User: The target is a DUF924 domain-containing protein from Scleractinia: MKWFLGGPQVDKEIQEKFGAIVNKAIAGDLKEWENEPKPSLALIILTDQFTRSIFKGTPKAFSGDAIARPLSRKFIEGKTHNHLEFTCSERAFIYMPLEHNEDIEDQELAVKLFAKLADDFKGTEDQERTMNFLEFAKKHKKLIEMFGRFPQRNKALGRENTQKEEQFMSNIPEGYNW

The starting minibinder is: MKKLKELLENPQLLYKLFAKYFPNFSEFQGEMLAVVFAAILEKDEDSFTDEEVDELYEEAKKEMEK

Modelled complex:
């Protein structure tokens, strides 16, 4: 698996260098960034990726999702913000908030978008990367199909595992260790 | 500011700079950093002085030429 979510070293560096701006982002203090495509993409990364890195293990790790999800959908709608104008990796950043949502409709959309991304970069040096993104998206969707939520988040959110979730978490299959 | 504009329009410059300063980050993580940093440079005028931006630009150009 590619390590776009870092270990403790990377998490610490993100907190030290970007902690202040991440807190502004989740507080809604960077609303003006949403008016332009590139700052909006940065805001998605701050609220979806850096928040999870800095606040790992707590409910605050997911506190940016209400900002990230609508911005992702804005890019996909393609009026003022158009995801197709972005690079392979940037498109992946745009789509990740959808696969991180505990909603089956967002999961279906995310898989469709990552499949399109893989198709767009087929035969290029990015092919393996996009196939890995797609595989990861399908695994997210599978969990929502099975449980209606991500059991990996239960501890951080103070949610009790169901019996079915407890069985799953006690012997986590390959590729679901997140 | 011509140097700031070039940094914002050429993310490759920022990527080269971040590979130097964050050697523990994967290539994918470096791409995330470049996007975020560019937005801070553009939108958060208090984060960096004009002199610091000029220094970043010159260093990024030097790294690109290697």

Where do they meet?

Reply: The binder's third helix lies along a hydrophobic target surface that includes Phe18, Trp33, Ile45, Phe50 and Phe93, bordered by charged Lys17, Glu32, Glu36 and Arg129. All structures and binding outcomes here are computed, not measured.

User: What comes of changing the binder's phenylalanine 28 to methionine, leucine 33 to alanine, glutamate 52 to glutamine and methionine 64 to tyrosine?

Reply: Phe28 touches target Phe4, Phe93 and Phe133, among others, and Leu33 meets target Phe18; the other two lack steady contacts. The model rates binding more likely, making this the incumbent, the design that later steps build on. Met28 lies against target Phe93, Arg129 and Phe133, while Ala33 still reaches Phe18. Less bulk may fit better, though no replacement is isolated.

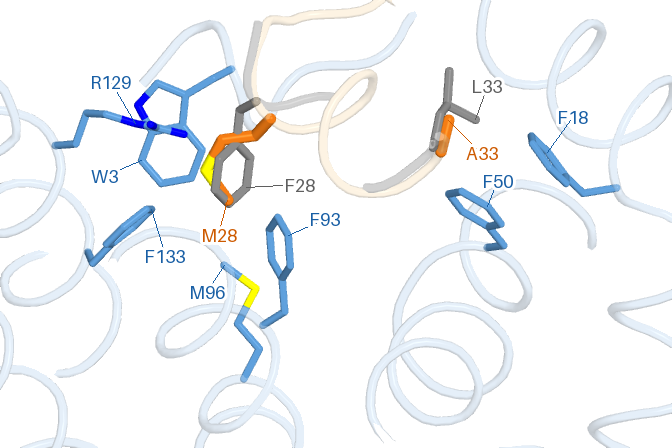
Phenylalanine 28 to methionine and leucine 33 to alanine, old side chains gray and new orange, with target Phe18, Phe93 and Phe133 in blue. Only one of the repeated predictions is pictured each time, with dashes for its possible hydrogen bonds; a bond that most other predictions lack is treated as absent in the text.

User: And proline 11 to glutamate, phenylalanine 25 to asparagine, glutamate 27 to aspartate and lysine 43 to valine?

Reply: Loop residue Phe25 covers target Val10, Glu13 and Ile14, and Lys43 pairs with target Glu36; the others make glancing contacts. Predicted binding is far less likely. The binder shifts, Asn25 loses its partners and the salt bridge disappears, both plausibly costly losses.

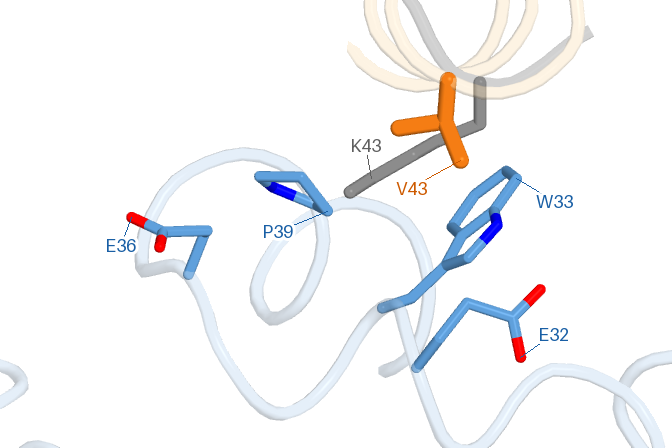
Lysine 43 to valine, beside target Trp33 and Glu36.

User: What about valine 36 to isoleucine and glutamate 42 to valine?

Reply: Val36 nestles among target Phe18, Ala42, Ile45, Leu46 and Phe50; Glu42 sits near the like-charged target Glu36. Binding is about as likely, by the model, so the incumbent stays. Ile36 keeps the same neighbors, and removing the repulsion brings no evident net gain.

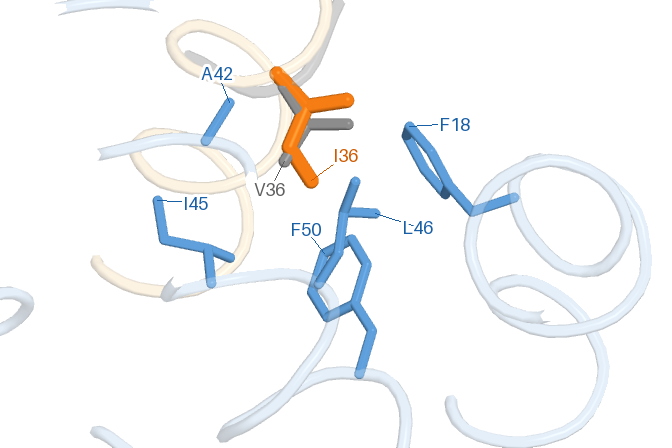
Valine 36 to isoleucine, among target Phe18, Leu46 and Phe50.

User: Phenylalanine 22 to histidine, with methionine 32 to valine?

Reply: Loop residue Phe22 rests against target Lys17, and Met32 against target Ile45, Gln49, Phe50 and Phe93. This design is less likely to bind, the model says. The binder shifts, His22 only grazes the target and Val32 misses Gln49, suggesting looser packing.

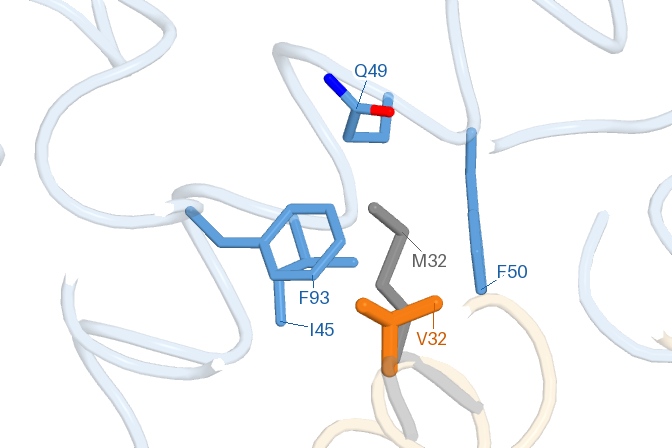
Methionine 32 to valine, near target Ile45, Gln49 and Phe93.

User: Tyrosine 15 to phenylalanine and lysine 43 to methionine?

Reply: Tyr15 has no steady partner; Lys43 touches target Trp33 and Pro39 besides bridging to Glu36. The predicted likelihood of binding is essentially unchanged, and neither replacement is kept. Met43 contacts target Glu32, Trp33 and Pro39, perhaps offsetting the lost charge with packing.

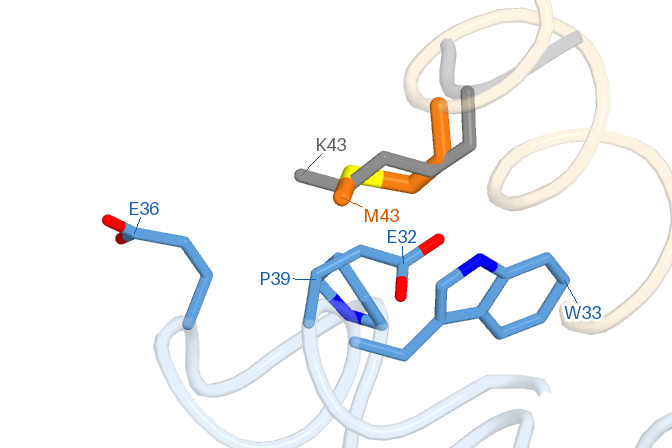
Lysine 43 to methionine, beside target Glu32, Trp33 and Pro39.

User: How about lysine 43 to glutamate and aspartate 44 to tyrosine?

Reply: Lys43 holds that same bridge, while loop residue Asp44 has no lasting contact. The model finds binding less likely. In a shifted pose Tyr44 reaches target Ile21, but Glu43 loses the bridge, and probably suits this acidic edge poorly.

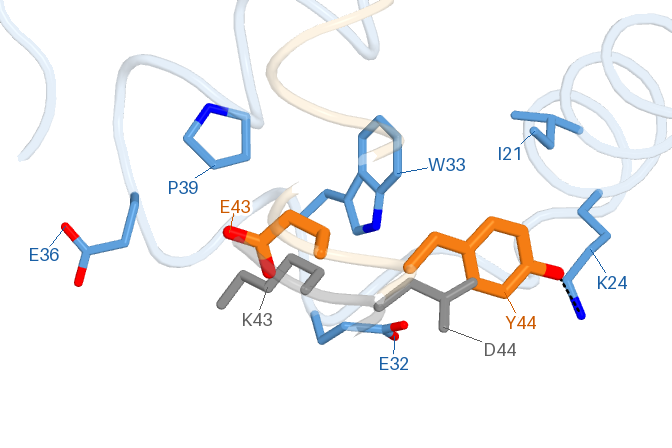
Lysine 43 to glutamate and aspartate 44 to tyrosine, near target Ile21 and Glu36.

User: Glutamate 31 to leucine and phenylalanine 37 to glutamate?

Reply: Glu31 hydrogen-bonds to target Ser89, touches Phe93 and pairs with Arg129; Phe37 has no steady partner. By the model, the result is more likely to bind, and it becomes the incumbent. Leu31 retains only Phe93, while Glu37 bridges to target Lys17. A nonpolar neighbor for the aromatic ring, the new charge pair, or both may outweigh the lost polar bonds.

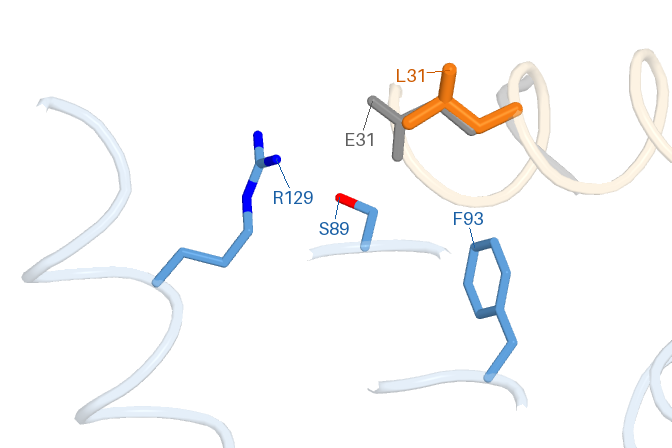
Glutamate 31 to leucine, with target Ser89, Phe93 and Arg129.

User: Leucine 8 to aspartate, phenylalanine 18 to tyrosine, glutamine 29 to valine and valine 36 to leucine?

Reply: Leu8 and Gln29 skim the target, binder Phe18 meets target Lys17 and Phe18, and Val36 occupies its hydrophobic pocket. Binding becomes far less likely in the prediction. No reliable pose emerges, so contacts cannot explain why.

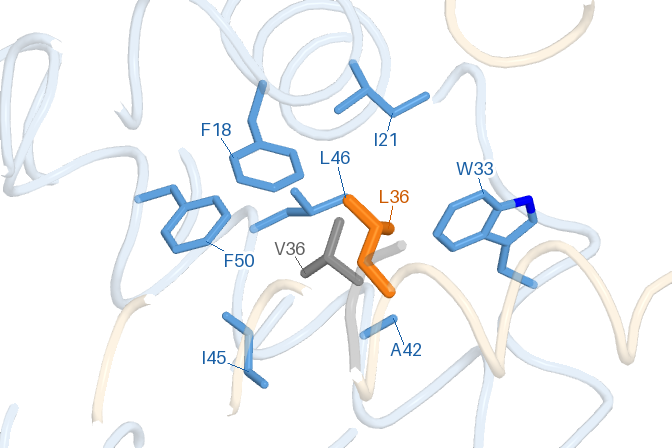
Valine 36 to leucine, with target Phe18, Ile45 and Phe50.

User: What of alanine 33 to leucine and lysine 43 to glutamate?

Reply: Ala33 touches target Phe18, and Lys43 now bridges to both target Glu32 and Glu36. The model makes this much less likely to bind. Glu43 hydrogen-bonds to target Trp33 but forfeits both bridges. Charge reversal probably hurts, and Leu33 may crowd target Phe18, which loses contact with binder Phe18.

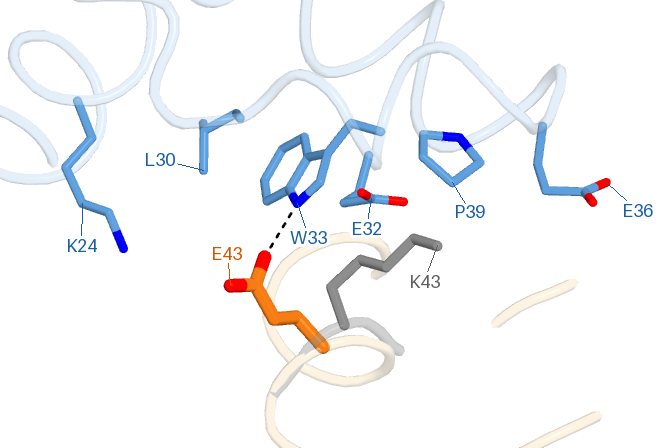
Lysine 43 to glutamate, near target Glu32, Trp33 and Glu36.

User: Phenylalanine 22 to tyrosine and aspartate 44 to glutamine?

Reply: Phe22 lies against target Glu13 and Lys17; Asp44 remains unengaged. This step yields a new incumbent, predicted to be more likely to bind. Tyr22 keeps both partners, and Gln44 brushes target Ile21 and Lys24. A hydroxyl may suit Tyr22's charged surroundings, but the contacts offer no clear explanation.

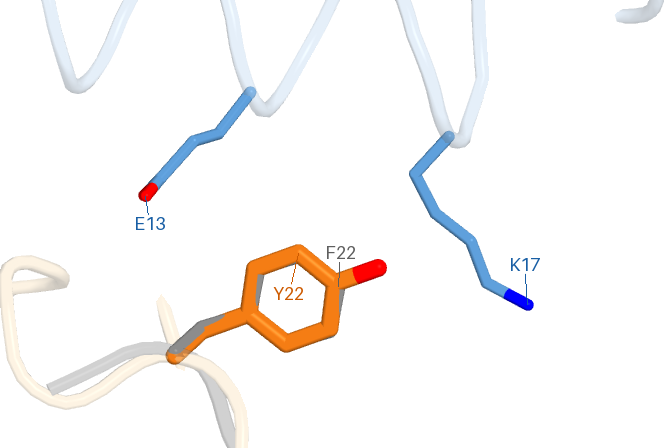
Phenylalanine 22 to tyrosine, beside target Glu13 and Lys17.

User: Glutamate 27 to aspartate, leucine 31 to valine, valine 36 to alanine and glutamine 44 to arginine?

Reply: Glu27 pairs with target Arg129, Leu31 meets target Phe93, Val36 fills its pocket and Gln44 is peripheral. Modelled binding is far less likely. Asp27 and Val31 keep those partners and Arg44 has none, but Ala36 retains only target Phe18. An underfilled pocket is the likeliest cause.

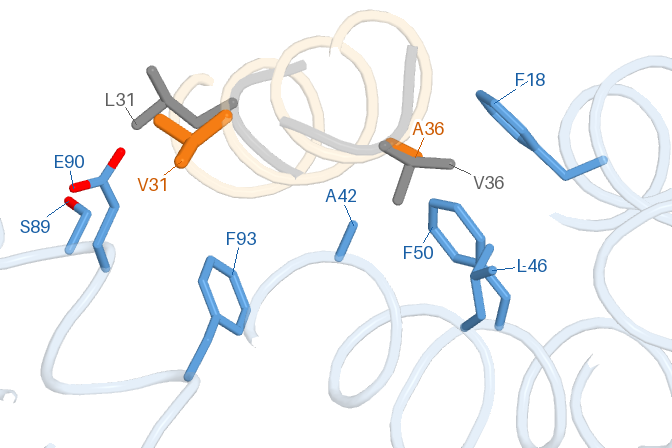
Valine 36 to alanine and leucine 31 to valine, with target Phe18, Phe50 and Phe93.

User: And leucine 31 to alanine with lysine 43 to arginine?

Reply: Leu31 leans on target Phe93, and Lys43 holds its two bridges. The design is much less likely to bind, by the model. Ala31 offers Phe93 less surface, and Arg43 keeps only target Trp33. Positive charge alone seems insufficient to form those bridges.

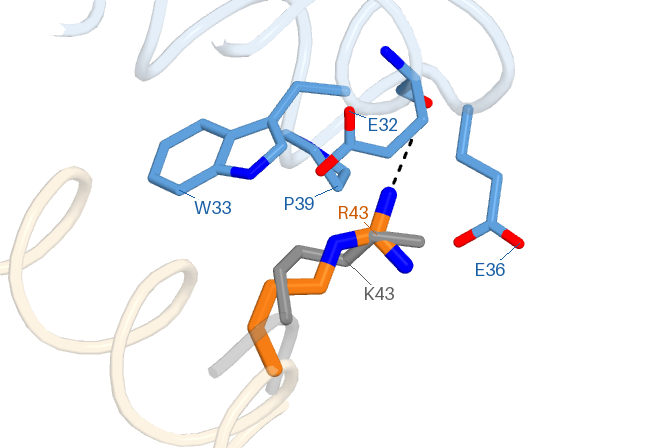
Lysine 43 to arginine, near target Glu32, Trp33 and Glu36.

User: Tyrosine 22 to glutamate and glutamate 42 to lysine?

Reply: Tyr22 contacts target Glu13 and Lys17; Glu42 is close to target Glu36. The model judges binding far less likely. Although Lys42 gains a bridge to Glu36, Glu22 gives up the ring's packing and puts negative charge beside Glu13, which probably costs more.

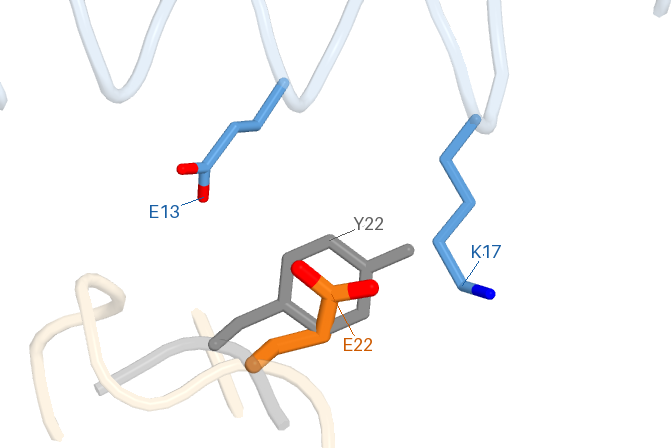
Tyrosine 22 to glutamate, beside target Glu13 and Lys17.

User: Methionine 28 to valine and isoleucine 40 to proline?

Reply: Met28 touches target Trp3, Ser89, Phe93, Arg129 and Phe133; Ile40 meets target Phe18 and Ile21. This variant is predicted to be far less likely to bind. Its placement is uncertain, but proline could disrupt the binding helix, and valine lacks methionine's reach.

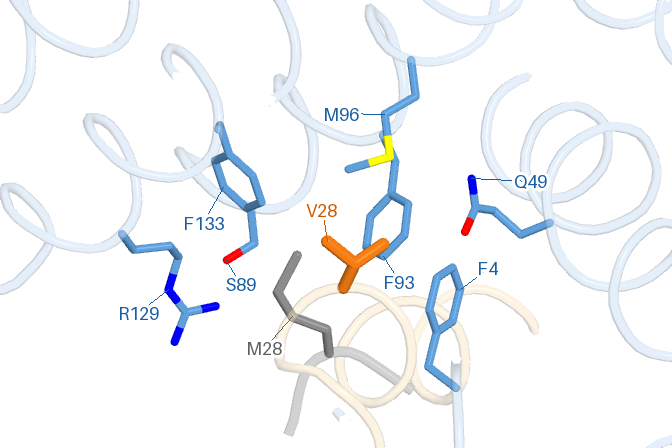
Methionine 28 to valine, with target Phe93, Arg129 and Phe133.

User: Isoleucine 40 to leucine and glutamate 45 to proline?

Reply: Ile40 has those same two partners, and loop residue Glu45 has no steady one. Binding is more likely, by the model, and the incumbent takes both replacements. Leu40 trades target Phe18 for Trp33, while binder Gln12 gains a hydrogen bond to target Glu90. Leucine may fit better, or Pro45, still without contacts, may stiffen the loop.

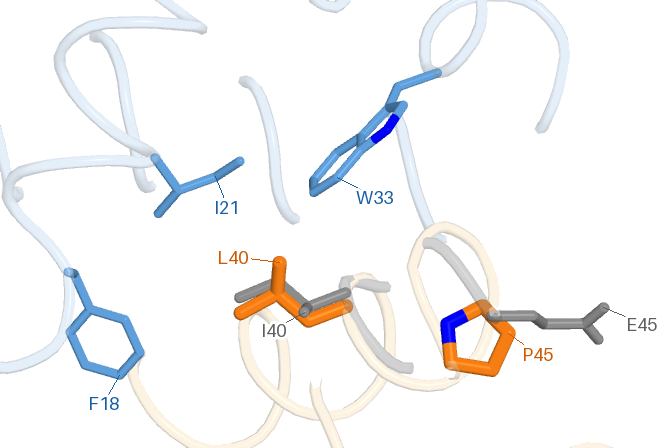
Isoleucine 40 to leucine and glutamate 45 to proline, with target Phe18, Ile21 and Trp33.

User: Glutamate 27 to tyrosine and glutamine 29 to isoleucine?

Reply: Glu27 bridges to target Arg129, and Gln29 grazes target Gly6 and Val10. The model finds binding about equally likely, leaving the incumbent in place. Tyr27 lies against Arg129 and Ile29 against target Phe4 and Val10, so added packing may simply balance the lost bridge.

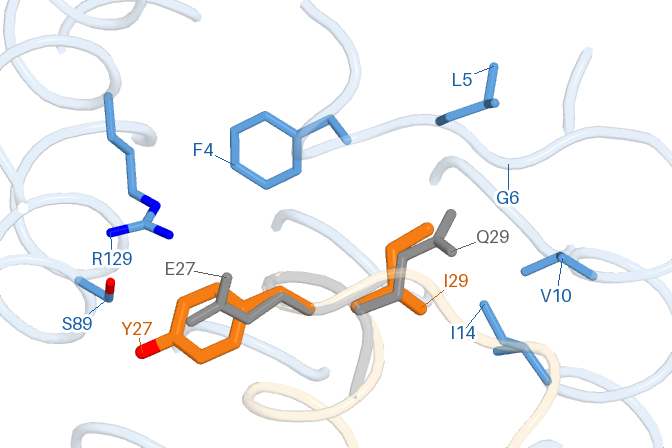
Glutamine 29 to isoleucine and glutamate 27 to tyrosine, near target Phe4, Val10 and Arg129.

User: Which design comes out best, and what does this target want?

Reply: The best, predicted to be far more likely to bind than the start, is: MKKLKELLENPQLLYKLFAKYYPNFSEMQGLMAAVVEAALLEKQPDSFTDEQVDELYEEAKKEYEK

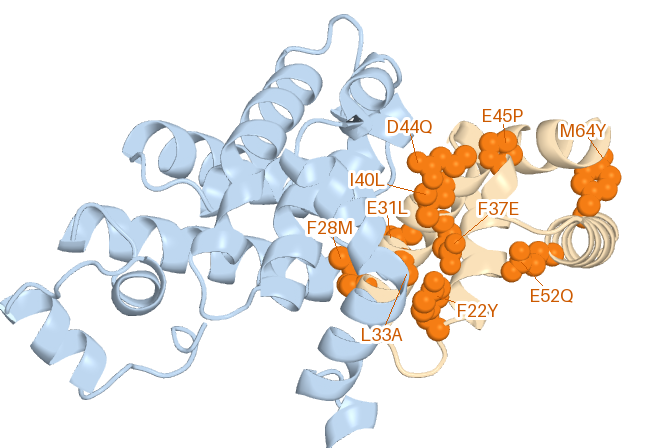
The final complex, target pale blue and binder pale orange, with side chains that differ from the start as orange spheres.

The predictions favor a hydrophobic helix face on the binder: Met28 and Leu31 against target Phe93, Met32, Val35 and Val36 around target Ile45, small Ala33 beside target Phe18, and Leu40 against target Ile21 and Trp33. Position 36 also appears to tolerate isoleucine. Around that face they favor aromatic rings at binder positions 22 and 25, glutamate at 37, and Lys43 facing target Glu32 and Glu36, with methionine tolerated there.

Because the replacements come in groups, individual effects remain inferences. Still, the predictions argue against shrinking binder positions 32 or 36, losing the loop's aromatic packing, placing proline in the binding helix, or putting glutamate, valine or arginine at 43.